Mutating an antibody Fv against a YopX domain protein

The target was a bacterial YopX protein domain-containing protein.

Target sequence: MFSIWIEAEEWAEGEWDIYDDNTDVIVMFEDGSKWVASFYTYKNIQTLAEKNRQTGECLHGKYFWGSDMLLVDECSRIRIEEVIEHLIIQGDFELLFDKCDERNLDE

Starting Fv, numbered sequentially along each chain: VH: QVQLQESGPGLVKPSQTLSLTCSFSGFSLSDAFDKIGWIRQPSGKGLEWLAYIDPFDAKRYNPSLKSRLTISKDTSKNQVSLKITSVTAADTAVYFCARFYTVRIEYWGQGTLVTVSS VL: DIQMTQSTSSLSASVGDRVTITCRASQRNDYSLAWYQQKPGKAVKLLIYYLDMLHSGVPSRFSGSGSGTDYTLTISSLQQEDFATYFCQQLGNGTWTFGQGTKLEIK

In silico complex, binder last:
């Protein structure tokens, strides 16, 4: 069993478009472990690449990257939960999410 | 090692624009979770978040100050800049540059004092 | 609107004491809860994030906890270098909200 926190749900009303945005997501399990990844919509990758073509980042938008990225069709809570459940069932969750340090004493 | 250094004017007259620069080293602003931003602290008062910018030029501003703030970056110089327009005495504060990582403010600069005075 | 209240503005203690500093939030958000240490003339330090996770390099005598909307920073055996001001923090309603600070002074 897990609970999730979605960064974008904390932003001001109207500043978030679940179909064209990105958000950090924290997953907490019953054992107290915390895991983080960033979710991007497929549309948002195109939006960011177009911005980079104009502003020059990433060779003027010739590539795009981020550590611990997951691509989705929408950044809704329901879809994010579905993806996380599926990754857990497939045994892939720990490959794609970054485990937060447990007080640096457990490194 | 991560370092952040604020640079500012020290003294600004009312109604002018306050310009601050953060120079950073020890990391690249390239990870999606990394943001560089600004927090201020008026004398004897609490901390107030102002803005941050991420590697993709996404910007977030404190809603109460948004109309007066502009954050920008120069990736080639490892610098992030903040402008605050139409300053008043209420803008007198120590200004901190900081590295945000997800929901935490992981590393802070030493801060630079800016005084708004006639 | 998020409110973070540190009702104790100043606290006196001796080296070796167990110290607790409390922060009351207007809403529960354990995921974004963090604690910071501020000393005059020095950079602010992150101590605790995600409610109870210890930041790299922070001594194990520091710990965080919460019950409902009441959050606590504990220093199990106070050291000379721990005399400072401590702030709690949450993210919500589009902004980062900090408590007013609790100054920990030598008795």
């Amino acid at each position: 069993m897990f609970s999730i926190w979605i960064e974008a749900e904390e932003w001001a009303e109207g500043e978030w478009d679940i179909y064209d945005d990105n958000t950090d997501v924290i997953v907490m399990f019953e054992d107290g472990s915390k895991w983080v990844a960033s979710f991007y919509t497929y549309k948002n990758i195109q939006t960011l690449a177009e911005k980079n073509r104009q502003t020059g980042e990433c060779l003027h938008g010739k590539y795009f990257w981020g550590s611990d990225m997951l691509l989705v069709d929408e950044c809704s809570r329901i879809r994010i939960e579905e993806v996380i459940e599926h990754l857990i069932i497939q045994g892939d969750f720990e490959l794609l999410f970054d485990k937060c340090d447990e007080r640096n004493l457990d490194e | 090692q991560v370092q952040l250094q604020e640079s500012g004017p020290g003294l600004v007259k009312p109604s002018q624009t306050l310009s601050l620069t953060c120079s950073f080293s020890g990391f690249s602003l390239s990870d999606a979770f990394d943001k560089i931003g600004w927090i201020r602290q008026p004398s004897g008062k609490g901390l107030e978040w102002l803005a941050y910018i991420d590697p993709f030029d996404a910007k977030r501003y404190n809603p109460s100050l948004k109309s007066r703030l502009t954050i920008s970056k120069d990736t080639s110089k490892n610098q992030v800049s903040l402008k605050i327009t139409s300053v008043t005495a209420a803008d007198t504060a120590v200004y901190f540059c900081a590295r945000f990582y997800t929901v935490r403010i992981e590393y802070w600069g030493q801060g630079t004092l800016v005084t708004v005075s006639s | 609107d998020i409110q973070m209240t540190q009702s104790t503005s100043s606290l006196s203690a001796s080296v070796g004491d167990r110290v607790t500093i409390t922060c009351r939030a207007s809403q529960r958000n354990d995921y974004s809860l963090a604690w910071y240490q501020q000393k005059p003339g020095k950079a602010v330090k992150l101590l605790i994030y995600y409610l109870d996770m210890l930041h790299s390099g922070v001594p194990s005598r520091f710990s965080g906890s919460g019950s409902g909307t009441d959050y606590t920073l504990t220093i199990s055996s106070l050291q000379q270098e721990d005399f400072a001001t401590y702030f709690c923090q949450q993210l919500g309603n589009g902004t980062w909200t900090f408590g007013q600070g609790t100054k920990l002074e030598i008795k």

Every structure and binding outcome here was predicted by computation, and nothing was measured.

The first variant put glutamate in place of VL Asp52, in CDR-L2. Set against the starting design, which served as the incumbent, it was predicted to be a weaker binder. The aspartate had formed salt bridges with target Lys34 and Arg103, plus a backbone hydrogen bond to Arg103, whereas the glutamate could not be placed reliably. Since the charge was unchanged, the extra methylene may have spoiled the geometry, though the uncertain structure left this open. Aspartate stayed.

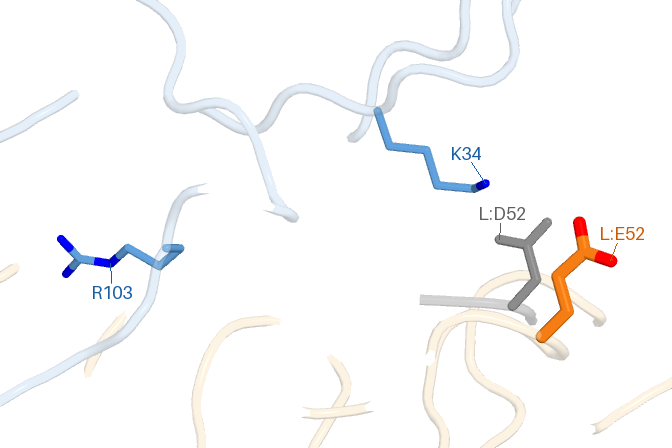
Glutamate (orange, new) in place of VL Asp52 (gray, old), with target Lys34 and Arg103 in blue. Dashes in these pictures mark polar contacts in a single prediction; the text follows the consensus of the predictions, so the two can differ.

The next variant combined serine in place of VH Asp31, in CDR-H1, with leucine in place of VH Phe56, in CDR-H2. Versus the incumbent, it was modelled to bind about equally well. Serine kept the hydrogen bond to target Ser67 and added one to Asp68. Leucine still lay against target Tyr40 and Phe64, but traded Leu48 for Met69 and lost a backbone hydrogen bond to Lys51. The mutations could both have been neutral or could have cancelled out, and neither was carried forward.

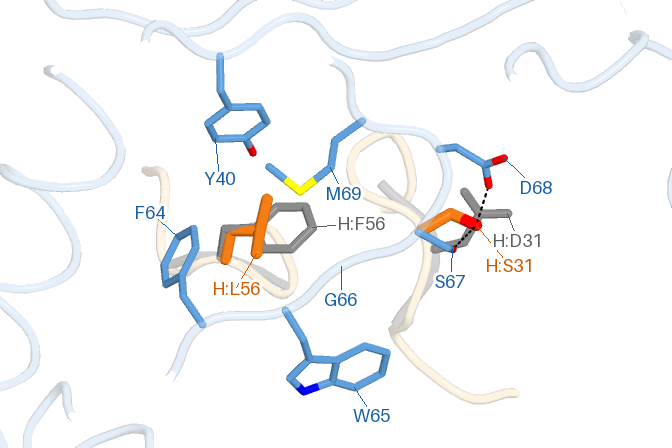
Serine in place of VH Asp31 and leucine in place of VH Phe56, with the old binder laid onto the new pose, near target Tyr40, Phe64, Ser67 and Asp68.

If leucine were put in place of VH Phe33, in CDR-H1, binding would probably be improved, according to the prediction. Both side chains rested on target Asp24, Val36, Ala37, Ser38 and Asp68, but the neighbouring VH Ala32 gained a hydrogen bond between its backbone and that of target Ser67. The smaller side chain may have let the loop settle closer while covering the same patch. This variant became the incumbent.

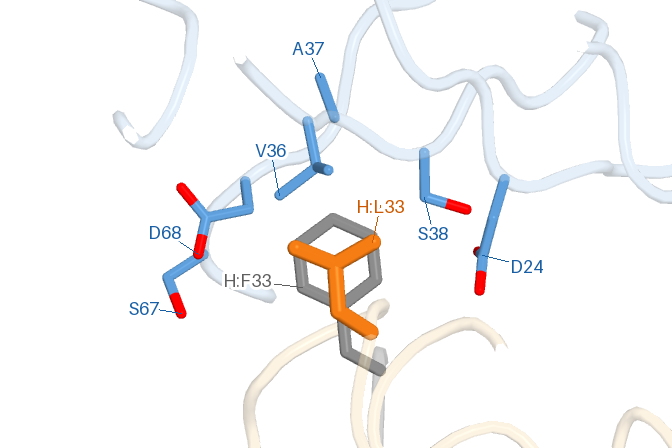
Leucine in place of VH Phe33, with target Asp24, Val36, Ala37, Ser38 and Asp68.

Glycine in place of VH Asp57, in CDR-H2, was expected to make the Fv more potent at binding than the incumbent. The aspartate had made a salt bridge with target Lys51 but also sat near the negative charge of target Glu57. Glycine only grazed this region, while VH Phe56 gained a backbone hydrogen bond to target Asn52 and VH Ala58 met target Leu48. Relief from repulsion and a more flexible backbone plausibly outweighed the lost salt bridge. The mutation was kept.

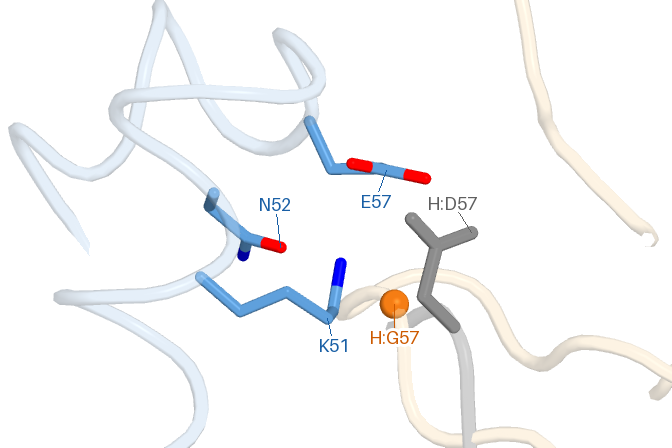
Glycine in place of VH Asp57, with target Lys51, Asn52 and Glu57.

Leucine in place of VH Phe56, now tried alone, appeared to improve predicted binding. It preserved the contacts with target Tyr40, Phe64, Trp65 and Met69 and the backbone hydrogen bond to Asn52, giving up only Gly66. Next door, VH Gly57 gained a backbone hydrogen bond to target Lys51. A compact hydrophobic side chain seemed to fit this largely aromatic pocket more easily. In the earlier pair, the accompanying serine or the different surrounding residues may have hidden the benefit. Leucine was carried forward.

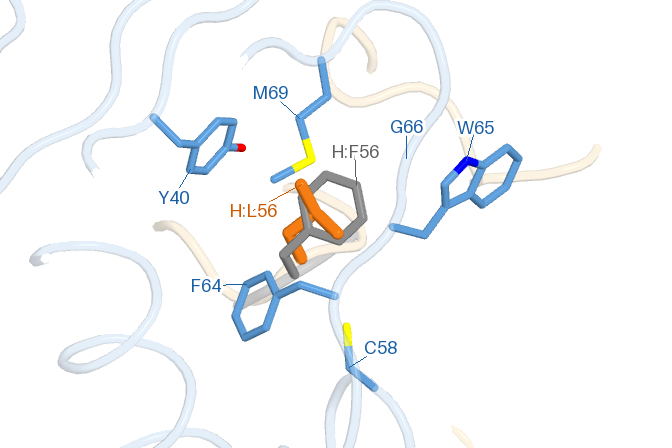
Leucine in place of VH Phe56, with target Tyr40, Phe64, Trp65 and Met69.

The variant with threonine in place of VH Lys59, also in CDR-H2, was computed to be a stronger binder than the incumbent. The lysine had pressed against target Lys51, bringing two positive charges together. The short, neutral threonine hardly reached that residue, so the gain probably came from removing an unfavorable contact. This variant took over as the incumbent.

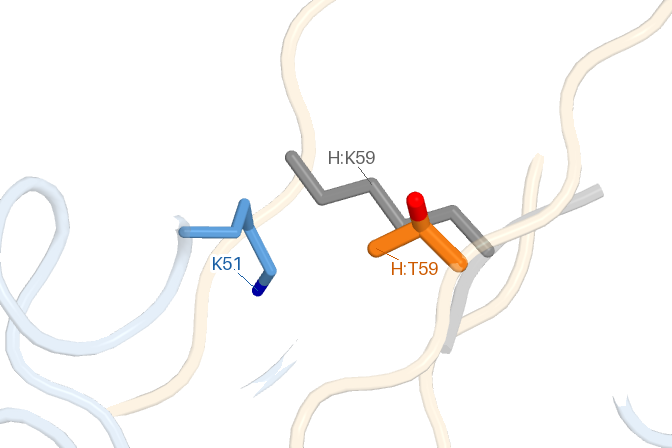
Threonine in place of VH Lys59, with target Lys51.

With phenylalanine back in place of VH Leu56, the Fv was predicted to bind worse than the incumbent. The ring retained leucine's contacts with target Tyr40, Phe64 and Met69 and added Trp65 and Gly66. Touching more of a pocket need not mean fitting it better, and here the additions may have reflected crowding. Leucine stayed.

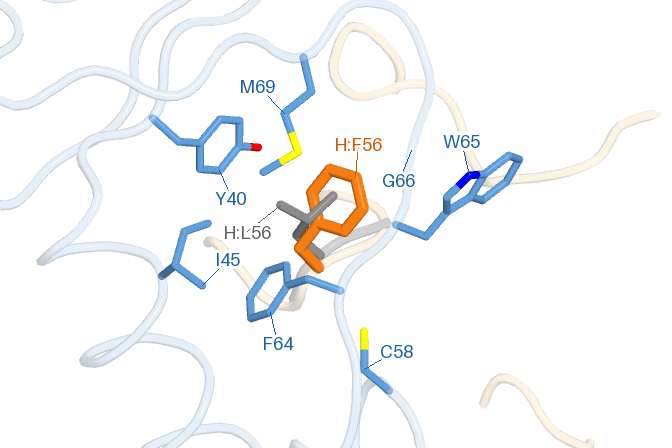
Phenylalanine in place of VH Leu56, with target Tyr40, Phe64, Trp65, Gly66 and Met69.

If arginine stood in place of VL Gly92, in CDR-L3, modelled binding would probably be unaffected. Glycine had only brushed target Glu10, and arginine formed a salt bridge with it. Such a pair may do no more than repay the cost of shedding water and ordering a long side chain. Some contacts also disappeared elsewhere, including that of VH Trp49 with target Trp11. The incumbent was unchanged.

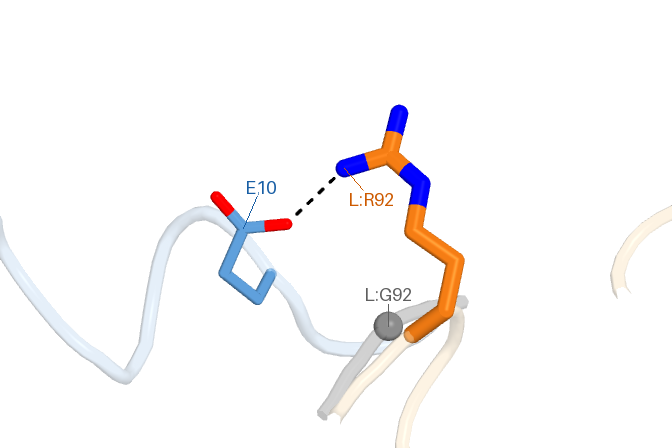
Arginine in place of VL Gly92, with target Glu10.

Tryptophan in place of VH Leu56 was predicted to leave the Fv far less potent at binding than the incumbent. It kept target Phe64 and Met69 and spread onto Cys58, Trp65 and Gly66, but both this position and VH Ala32 lost contact with target Tyr40. The decline from leucine through phenylalanine to tryptophan suggested a pocket with limited room, where a large ring pushed the loops away from the target's tyrosine. The mutation was dropped.

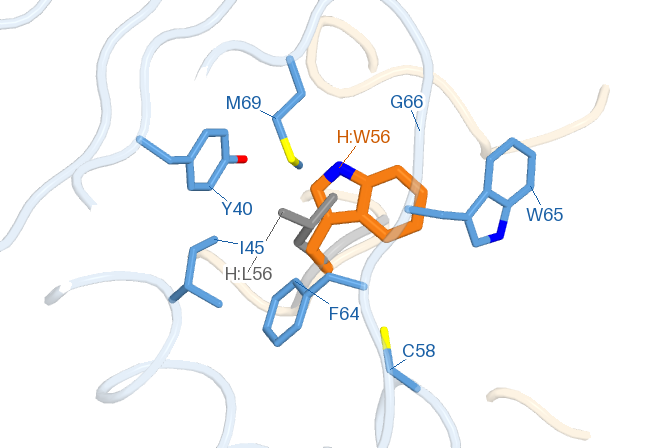
Tryptophan in place of VH Leu56, with target Tyr40, Cys58, Phe64, Trp65 and Met69.

Glutamine in place of VL Asn93, in CDR-L3, appeared to have no effect on computed binding. Either residue held target Glu10 through a hydrogen bond between the two backbones, which a slightly longer side chain need not disturb. Asparagine was retained.

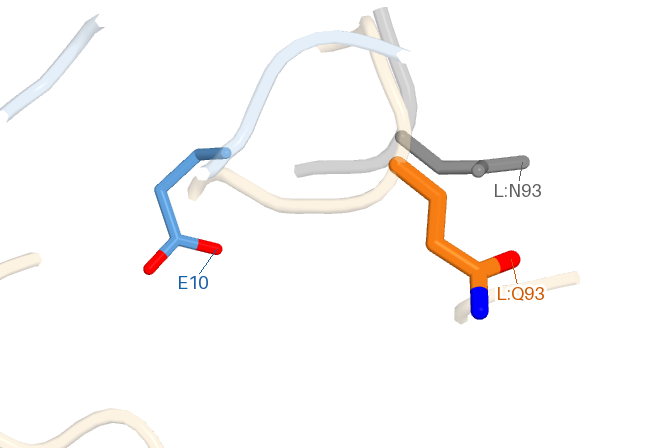
Glutamine in place of VL Asn93, with target Glu10.

The variant with serine in place of VL Asn93, set against the incumbent, was predicted to be an equivalent binder. The backbone bond to target Glu10 persisted again. With both a longer and a shorter polar residue tolerated, this position seemed to contribute mainly through its backbone. Serine was not adopted.

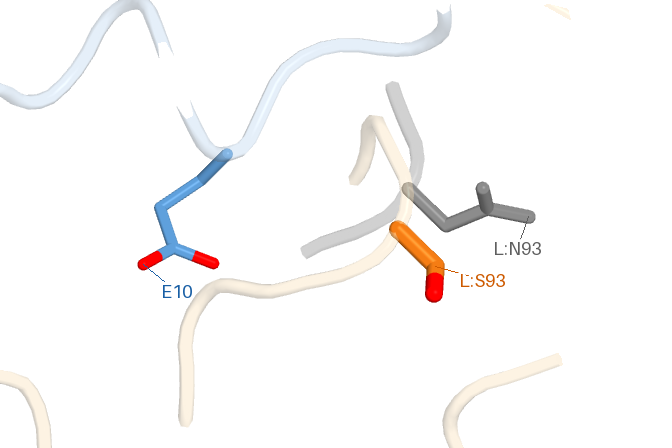
Serine in place of VL Asn93, with target Glu10.

With serine in place of VH Tyr52, in CDR-H2, the Fv was expected to bind about as well as the incumbent. Tyrosine had hydrogen-bonded to target Glu7 and leaned on Trp11, while serine made no lasting contact with the target. The contacts did not explain why that loss cost so little. The incumbent kept its tyrosine.

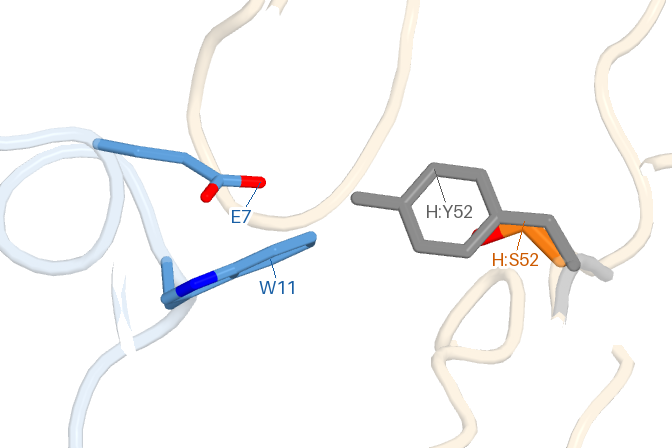
Serine in place of VH Tyr52, with target Glu7 and Trp11.

Were methionine put in place of VH Ser30, in CDR-H1, predicted binding would probably be much the same. Both residues lay against target Trp65 and shared a backbone hydrogen bond with Ser67. The longer, more hydrophobic side chain found no new partner, which may be why it offered no advantage. Serine stayed.

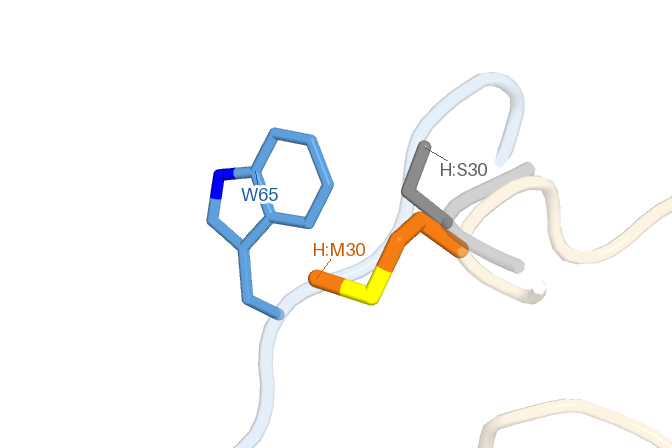
Methionine in place of VH Ser30, with target Trp65.

Tyrosine in place of VH Ala32, in CDR-H1, was modelled to make the Fv less potent at binding than the incumbent. It preserved alanine's contacts with target Tyr40, Met69 and Ser67, and reached Trp65 and Gly66, hydrogen-bonding to their backbones. However, VH Leu56 lost its contact with target Met69. The ring probably competed with that leucine for space, at a cost the new bonds did not cover. Alanine was retained.

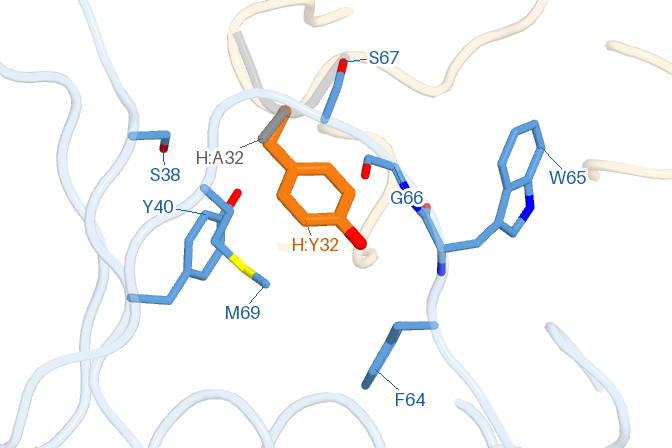
Tyrosine in place of VH Ala32, with target Tyr40, Trp65, Gly66, Ser67 and Met69.

Aspartate in place of VH Glu106, in CDR-H3, appeared to leave predicted binding unchanged. Glutamate had formed a salt bridge with target Arg103, and the shorter aspartate had no stable partner on the target. That bridge, made to a loop near the end of the target chain, may have been too mobile to count for much. The mutation was not kept.

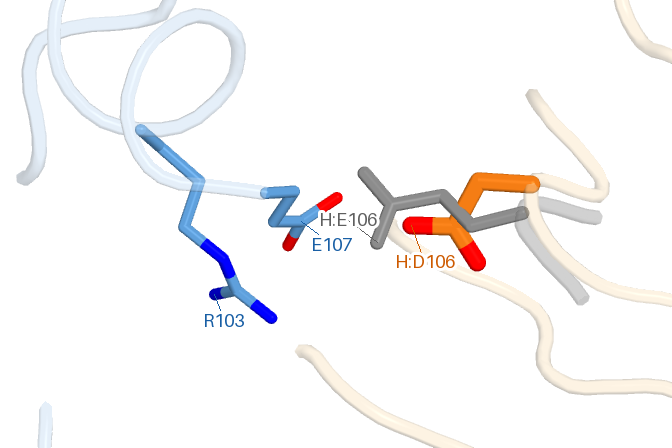
Aspartate in place of VH Glu106, with target Arg103 and Glu107.

The variant with methionine in place of VL Ser56, in CDR-L2, was computed to be a binder on a par with the incumbent. Serine had scarcely reached target Leu105, whereas methionine settled against it. The pairing suited two hydrophobic side chains, but it probably buried too little at the edge of the interface to matter. The incumbent stood.

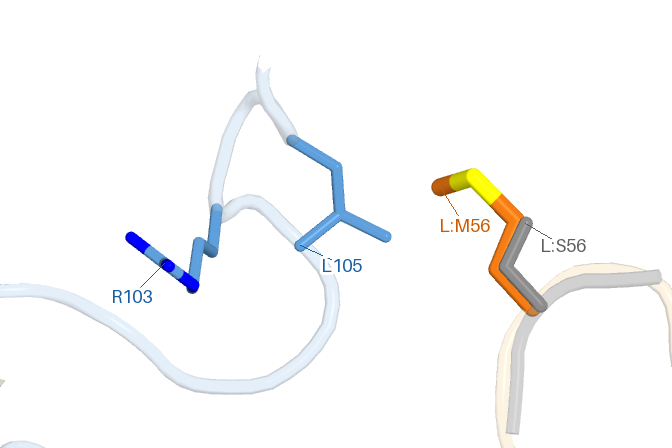
Methionine in place of VL Ser56, with target Arg103 and Leu105.

Another variant paired leucine in place of VH Pro55, in CDR-H2, with proline in place of VL Tyr31, in CDR-L1. Versus the incumbent, it was predicted to bind better. At the VH position, a glancing contact with target Cys58 gave way to equally light ones with Trp65 and Gly66. At the VL position, proline kept tyrosine's contact with target Trp5 but lost Met28. Elsewhere, VH Ser30 gained a further hydrogen bond to target Ser67, VH Arg60 bonded to the backbone of target Glu15, and VH Val103 met target Ile26.

Because proline restricts the backbone, removing one and adding another may have reshaped both loops. The direct contacts did not explain the gain, however, and neither mutation could be credited alone. Both were carried forward.

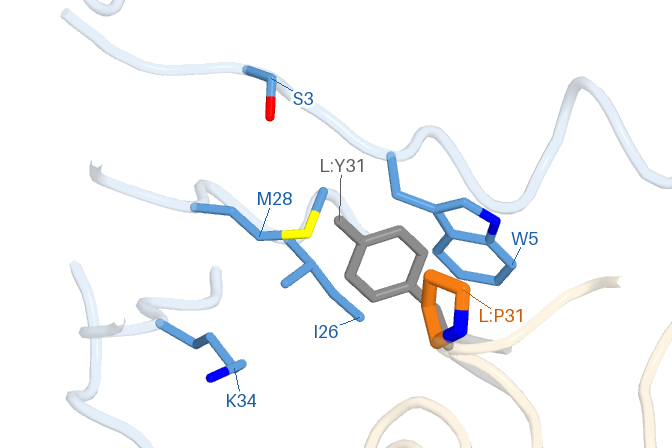
Proline in place of VL Tyr31, with target Trp5, Ile26 and Met28.

Asparagine in place of VH Ser30 would probably leave binding as it was, the prediction indicated. It reproduced serine's contact with target Trp65 and its backbone hydrogen bonds to Ser67. As with methionine, the backbone seemed to matter more here than the side chain, and serine remained.

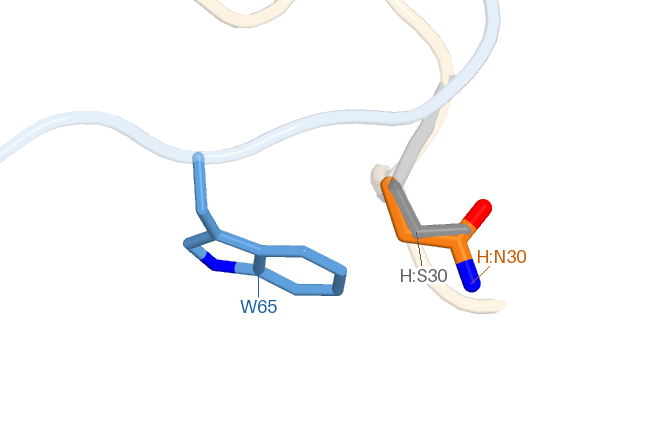
Asparagine in place of VH Ser30, with target Trp65.

The best design overall was the last incumbent, which was predicted to bind far better than the start. It carried VH Leu33, Leu55, Leu56, Gly57 and Thr59, together with VL Pro31.

Final Fv: VH: QVQLQESGPGLVKPSQTLSLTCSFSGFSLSDALDKIGWIRQPSGKGLEWLAYIDLLGATRYNPSLKSRLTISKDTSKNQVSLKITSVTAADTAVYFCARFYTVRIEYWGQGTLVTVSS VL: DIQMTQSTSSLSASVGDRVTITCRASQRNDPSLAWYQQKPGKAVKLLIYYLDMLHSGVPSRFSGSGSGTDYTLTISSLQQEDFATYFCQQLGNGTWTFGQGTKLEIK

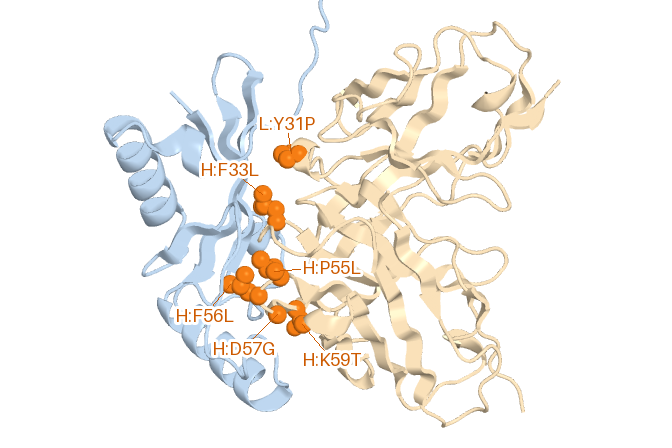
The whole final complex, with the target in pale blue, the binder in pale orange and the side chains that differ from the start as orange spheres.

Against this target, the predictions favored compact side chains in CDR-H1 and CDR-H2. Leucine suited VH position 33, over target Val36, Ala37 and Ser38, and VH position 56, among target Tyr40, Leu48, Phe64 and Met69. A small alanine suited VH position 32, beside the same pocket. Near target Lys51 and Glu57, where either sign of charge could meet its like, the predictions preferred small neutral residues: glycine at VH position 57 and threonine at 59. VH Leu55 and VL Pro31 were supported only as a pair.

The rest of the modelled interface included VL Pro31, VL Leu91 and VH Val103 around target Trp5, and salt bridges from VH Lys35, Arg60, Lys66 and Lys73 to target Asp24, Asp21, Glu15 and Glu57, respectively. Those bridges were never tested by mutation. Little was predicted to come from adding isolated contacts at VL positions 56 and 92, or from changing side chains at VH position 30 and VL position 93, which bonded through their backbones. The predictions favored avoiding glutamate at VL position 52 and, above all, bulky aromatic rings at VH positions 32, 33 and 56, even where they touched more of the target.